# Side-chain edits in a nanobody designed against a halobacterial output domain

The target is the halobacterial output domain-containing protein from Halorientalis.

Target sequence: MTPPDDREVAYDAETGTYRTSYDPSTQNPSIRVLEAVGAVRDAEPTTLDPLDEYVDPDALDHVFGPTTEKSGVHGSLSFNYEGLLVVVHSDGEIELREQV

Starting nanobody, numbered sequentially: QVQLQESGGGLVQAGGSLRLSCAASGRTISDFSNGWYRQAPGKEREFVATILGDGSTDYADSVKGRFTISRDNAKNTVYLQMNSLKPEDTAVYYCAANDSRRGALLHNDPASYDYWGQGTQVTVSS

A model of the two together, with the target as the first chain:
Amino acid sequence: MTPPDDREVAYDAETGTYRTSYDPSTQNPSIRVLEAVGAVRDAEPTTLDPLDEYVDPDALDHVFGPTTEKSGVHGSLSFNYEGLLVVVHSDGEIELREQV
Amino acid sequence: QVQLQESGGGLVQAGGSLRLSCAASGRTISDFSNGWYRQAPGKEREFVATILGDGSTDYADSVKGRFTISRDNAKNTVYLQMNSLKPEDTAVYYCAANDSRRGALLHNDPASYDYWGQGTQVTVSS
Repeated sequence: MTPPDDREVAYDAETGTYRTSYDPSTQNPSIRVLEAVGAVRDAEPTTLDPLDEYVDPDALDHVFGPTTEKSGVHGSLSFNYEGLLVVVHSDGEIELREQV
Repeated sequence: QVQLQESGGGLVQAGGSLRLSCAASGRTISDFSNGWYRQAPGKEREFVATILGDGSTDYADSVKGRFTISRDNAKNTVYLQMNSLKPEDTAVYYCAANDSRRGALLHNDPASYDYWGQGTQVTVSS
């Protein structure tokens, strides 16, 4: 049995996209991005390039993470990290795609 | 150093279709994430759609299912196919670009885009 682990990233071969999620009401997306990229790269998150060289992780977490009051934020943020295009959605979806 | 020029706007009846084009010059469009924004009189500029450097797309809820963004790298052009048009879609439509190899892009924030076209008017009559 080889189920995706609880932090596992599912691969959609039709779109070439790795998909995972986070709970925007309880979790910071910056942490989930590190975990997901680590899973795709078969690497410990601590061995990856510093995330803050590619995106402001405090801004990412402020916009898409748990906050005291939601302003009805609807949106997505994308950046390149570890050779992947990373897209974080306000509904809790995270997508990763290999860059050419 | 990229210049963007929109075309394809015009007057159309509700329920009709238009295709907007955004021709890029100076740089290859595939180096960019591209977006369409629109601005109705008296309102703020509103996100419509984006296409990322890898071809993946994002849409505003108000246009999802009716509008399709696409890119033709050979023609260095981004398109917005607009179907099932409504009077509420009346606006000046702007093409925008952000260098996809630098920094993060907040899809719904016009401040994330560095380059803008002049705009093309779309008018949907009832």

All structures and outcomes here are computed, and none rests on a binding measurement.

## 1. D58Y

Asp58, in the binder's CDR2, hydrogen-bonds to target Ser76. With tyrosine in its place, the design is superior to the start by the score and becomes the reference. Tyr58 lies against target Val87, His89 and Glu95 and hydrogen-bonds to Glu95 and Arg97. The broad ring and polar tip probably suit this mixed strand surface, outweighing the loss of both the Ser76 bond and a bond from the binder's Ser100 backbone to target Asn80.

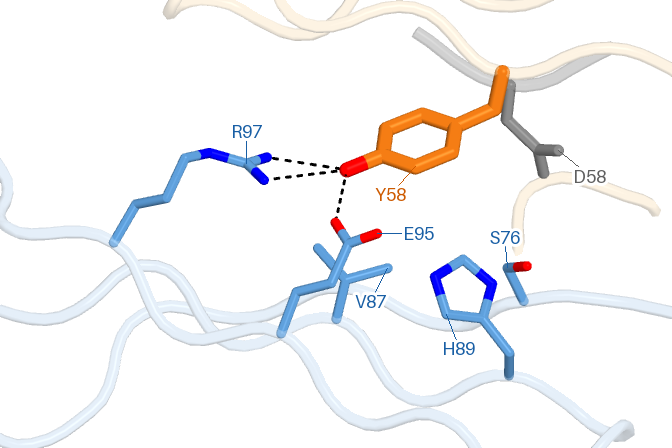
D58Y, with the old side chain gray, the new one orange, and target Ser76, Val87, His89, Glu95 and Arg97 blue. Here and below, any dashes link polar atoms that lie close in one sampled model; a bond that most other predictions lack is treated as absent in the text.

## 2. G53Y

Tyrosine replaces CDR2 Gly53, which has no lasting contact with the target. By the score this design is superior, and the edit is carried forward. Tyr53 rests on target Asn80 and Leu85 and hydrogen-bonds to Asn80, apparently using surface that glycine cannot reach.

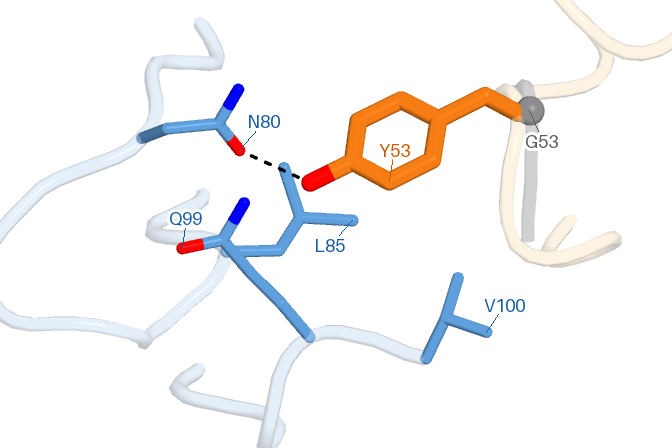
G53Y with target Asn80, Leu85, Gln99 and Val100.

## 3. Y53D

Binder Tyr53, which contacts target Asn80 and Leu85, becomes aspartate. The result is far inferior by the score, so the reference stands. Asp53 only grazes those residues, and the hydrogen bond is gone. A short, charged side chain is probably a poor cover for the nonpolar leucine.

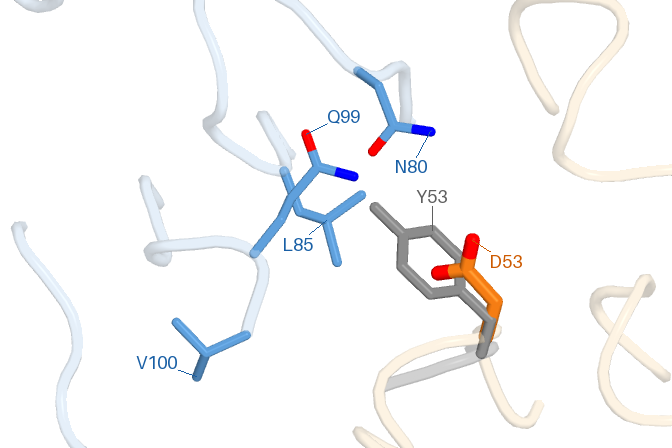
Y53D with target Asn80, Leu85, Gln99 and Val100.

## 4. N98H

Asn98 of CDR3, which does not consistently touch the target, is changed to histidine. Superior by the score, this design becomes the reference. His98 also stays off the target, although binder His107 gains a contact with target Leu77. An indirect effect on the shape of CDR3 is possible.

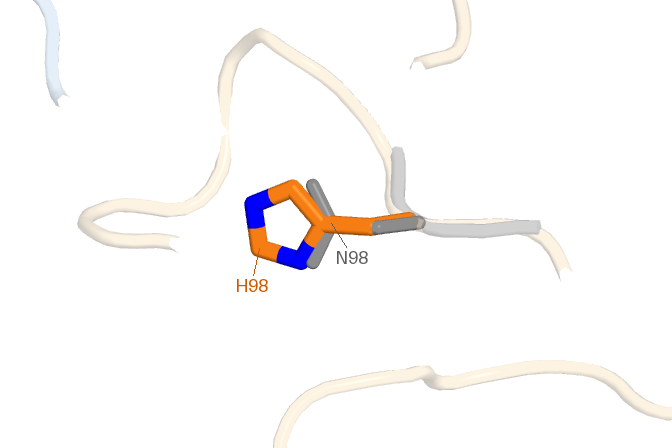
N98H, with no target residue near enough to draw.

## 5. L105T

CDR3 Leu105 pairs with target Ser78 through a main-chain hydrogen bond. Threonine here makes the design far inferior by the score, and leucine is retained. The main-chain bond persists, while binder Tyr53 and His107 gain hydrogen bonds to target Gln99 and Ser76, respectively. These contacts do not explain the decline; leucine may help support the loop's conformation.

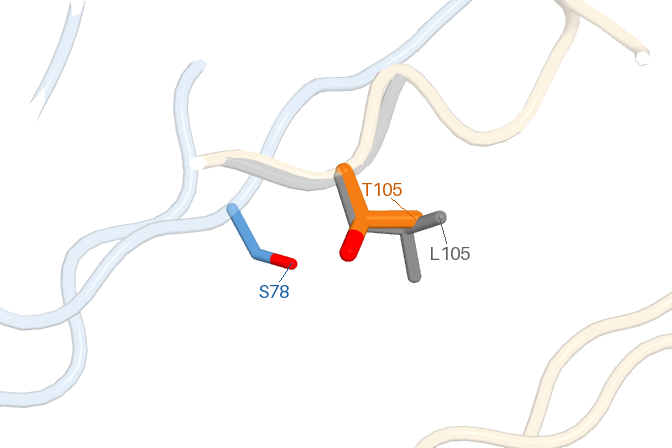
L105T beside target Ser78.

## 6. L106I

Leu106 of CDR3, nestled against target Phe64 and Leu77, is exchanged for its isomer isoleucine. The design is inferior by the score and is set aside. Ile106 still meets Leu77 but misses Phe64. Binder His107 also loses target Leu77, and binder Asn108 loses a hydrogen bond to the target's Ser76 backbone. Branching closer to the main chain probably fits this hydrophobic patch less well.

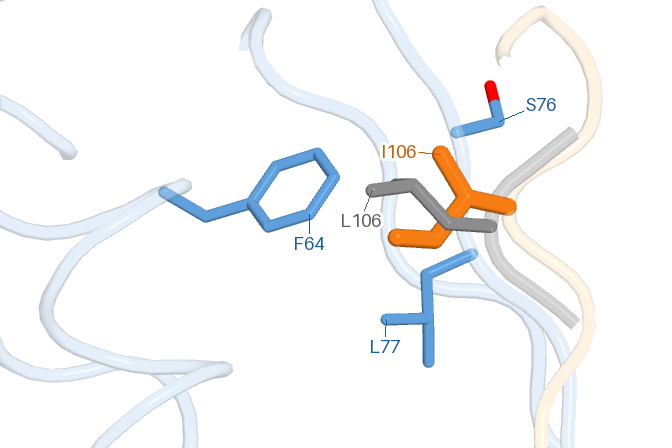
L106I with target Phe64, Ser76 and Leu77.

## 7. N34M

Methionine replaces CDR1 Asn34, a residue without a regular partner on the target. The score rates this design superior, making it the new reference. Met34 has no such partner either, so contacts leave the gain unexplained. It might reflect better packing within the nanobody.

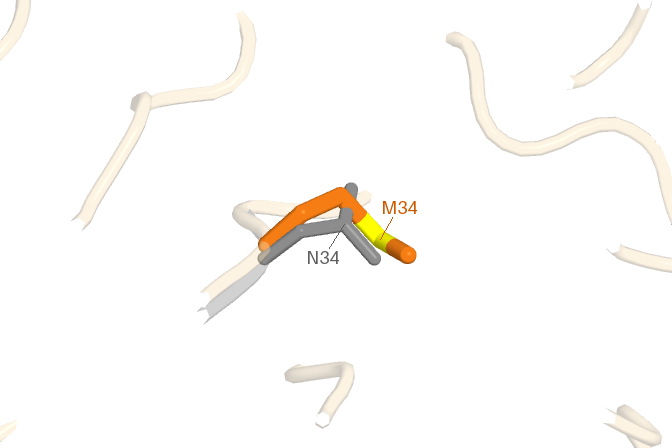
N34M, with no target residue within drawing range.

## 8. G103L

Gly103 of CDR3 makes no persistent target contact and is changed to leucine. This design is inferior by the score, and glycine stays. Leu103 adds bulk without engaging the target. The loop may need glycine's small size or backbone freedom, though the contacts cannot settle this.

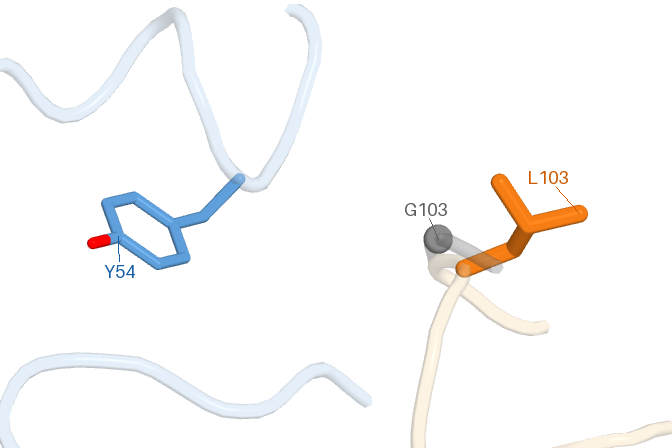
G103L with target Tyr54.

## 9. Y53L

Leucine takes the place of binder Tyr53, whose partners are target Asn80 and Leu85. By the score the design is far inferior to the reference, which is kept. Leu53 holds no stable contact, and neighboring binder Asp54 loses touch with target Leu85. Hydrophobic character alone seems insufficient here.

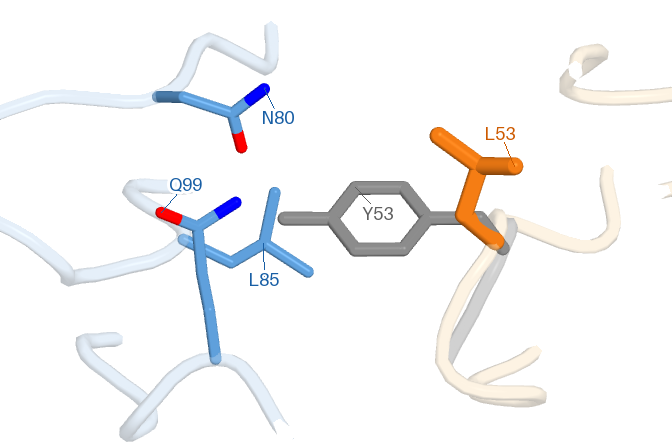
Y53L with target Asn80, Leu85 and Gln99.

## 10. H107T

CDR3 His107 pairs its backbone with that of target Ser76, lies along Ser76, Leu77 and Ser78, and hydrogen-bonds to Ser78. Substituting threonine gives a design far inferior by the score, and the edit is dropped. The nanobody is modelled in a different pose, with Thr107 touching target His74 and hydrogen-bonding to its backbone. Histidine probably helps hold CDR3 in register along the target strand.

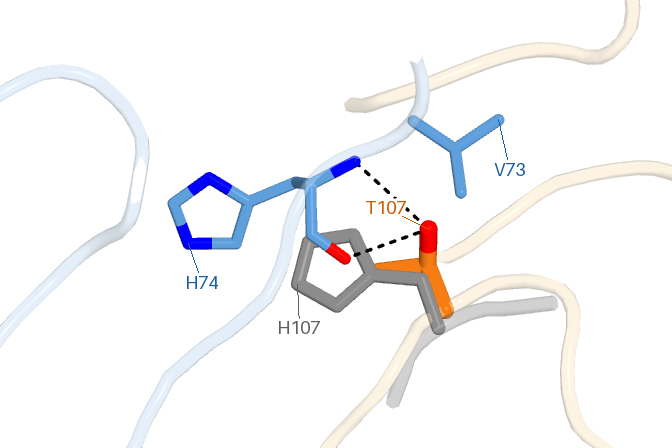
H107T with target Val73 and His74, the old binder superimposed on the new pose.

## 11. A104V

Ala104 of CDR3, which sits against target Val55 and Leu77, becomes valine. The design is far inferior by the score, leaving the reference in place. It cannot be positioned reliably on the target, so no new contacts can be assigned. A space that accommodates alanine's methyl group may be too tight for a branched side chain.

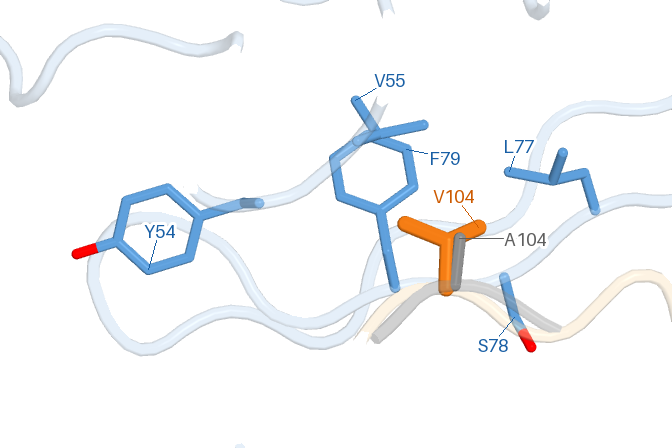
A104V superimposed on the earlier design's pose, with target Tyr54, Val55, Leu77, Ser78 and Phe79.

## 12. D54G

CDR2 Asp54 forms a salt bridge with target Arg97 and touches Leu85; glycine removes its side chain. The score places this design far below the reference, and aspartate is retained. No dependable arrangement of the complex emerges, which suggests that the charge pair helps anchor CDR2, although added flexibility could also contribute.

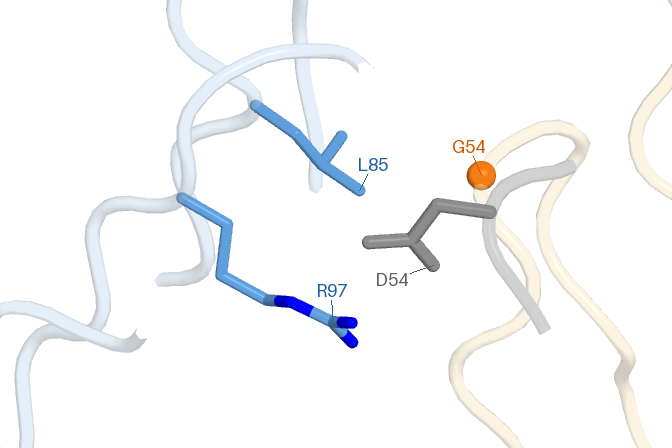
D54G with target Leu85 and Arg97.

## 13. L105Q

Binder Leu105, backbone-paired with target Ser78, is changed to glutamine. Far inferior by the score, the design is not adopted. Gln105 keeps the pairing and adds a hydrogen bond to Ser78, while binder His107 gains a bond to target Ser76 but loses its packing against Ser78. As with threonine, extra polar contacts fail to compensate, hinting that leucine's nonpolar bulk has a structural role.

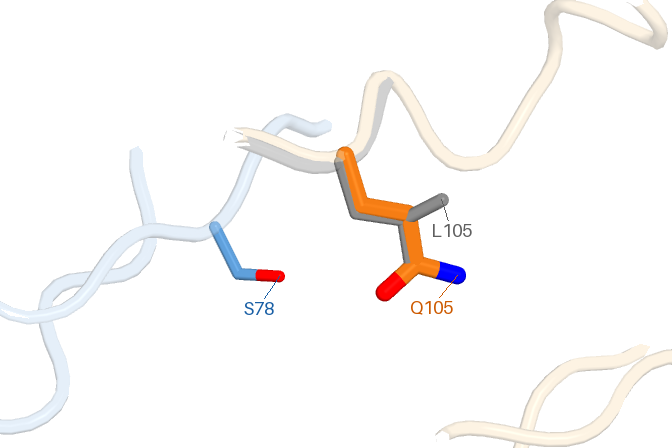
L105Q beside target Ser78.

## 14. S56M

Ser56 of CDR2, hydrogen-bonded to target Arg97, becomes methionine. The two designs are about level by the score, and the reference is unchanged. Met56 gives up the bond and instead leans on target Thr15 and Arg97. The added packing plausibly offsets the lost polar interaction.

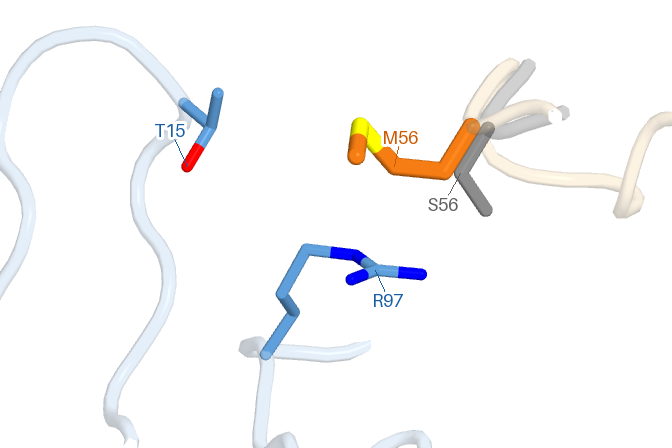
S56M with target Thr15 and Arg97.

## 15. Y53W

Tryptophan replaces binder Tyr53, which covers target Asn80 and Leu85 and hydrogen-bonds to the former. This design is inferior by the score, so tyrosine remains. Trp53 still covers both residues, and binder Leu52 gains contact with target Ser78, but the hydrogen bond is absent. The larger ring seems to reproduce only part of tyrosine's contribution.

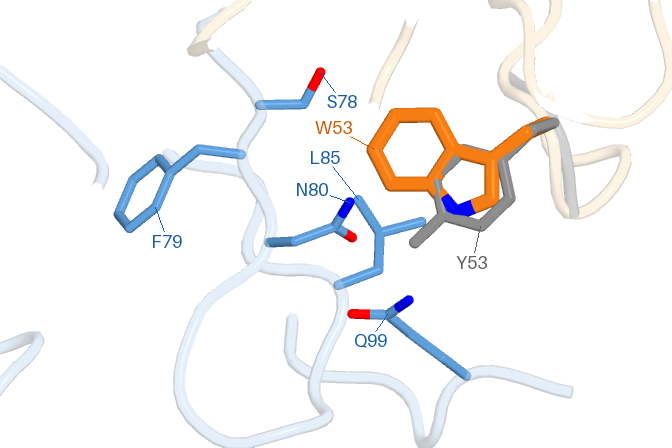
Y53W with target Ser78, Phe79, Asn80, Leu85 and Gln99.

## 16. Y53V

Binder Tyr53, set against target Asn80 and Leu85, is shortened to valine. By the score the result is inferior, and the reference holds. Val53 merely brushes target Gln99, so losing tyrosine's contacts is the likely cost. The contacts do not make clear why valine fares less badly than leucine or aspartate.

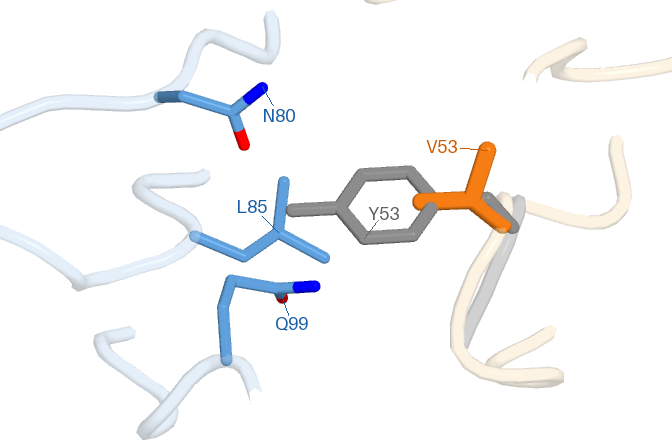
Y53V with target Asn80, Leu85 and Gln99.

## The final design and what the target favors

The best design carries N34M/G53Y/D58Y/N98H. It is far superior to the start by the score, and its interface is predicted with confidence.

Final sequence: QVQLQESGGGLVQAGGSLRLSCAASGRTISDFSMGWYRQAPGKEREFVATILYDGSTYYADSVKGRFTISRDNAKNTVYLQMNSLKPEDTAVYYCAAHDSRRGALLHNDPASYDYWGQGTQVTVSS

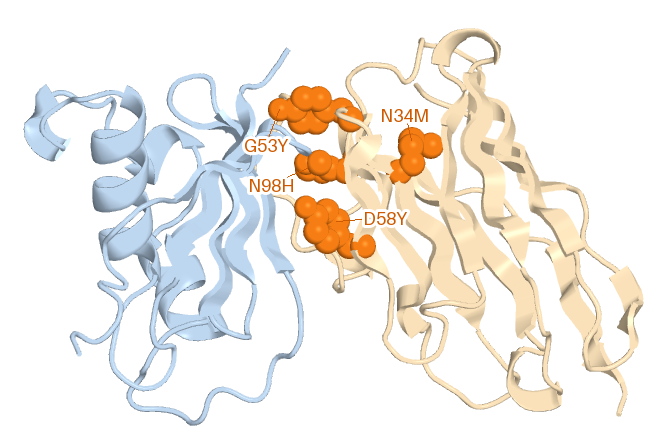
The final complex, with the target pale blue, the binder pale orange and side chains that differ from the start as orange spheres.

The predictions favor a CDR3 that pairs its backbone with the target strand from Ser76 to Ser78. In that loop, they prefer a small alanine at 104 against target Val55 and Leu77, a nonpolar leucine at 105, a leucine at 106 reaching target Phe64, and a histidine at 107 lying along the strand.

In CDR2, they favor tyrosines at 53 and 58, where each combines ring packing with hydrogen bonding, and an acidic residue at 54 facing target Arg97. Binder position 56 accepts serine or methionine. Binder Met34 and His98 are preferred to asparagine despite lacking direct contacts.

The changes that the predictions advise against in the binder are added bulk at 103 or 104, polar residues at 105, β-branched residues from 104 to 107, removal of the Asp54 side chain, and any of the tested replacements for Tyr53.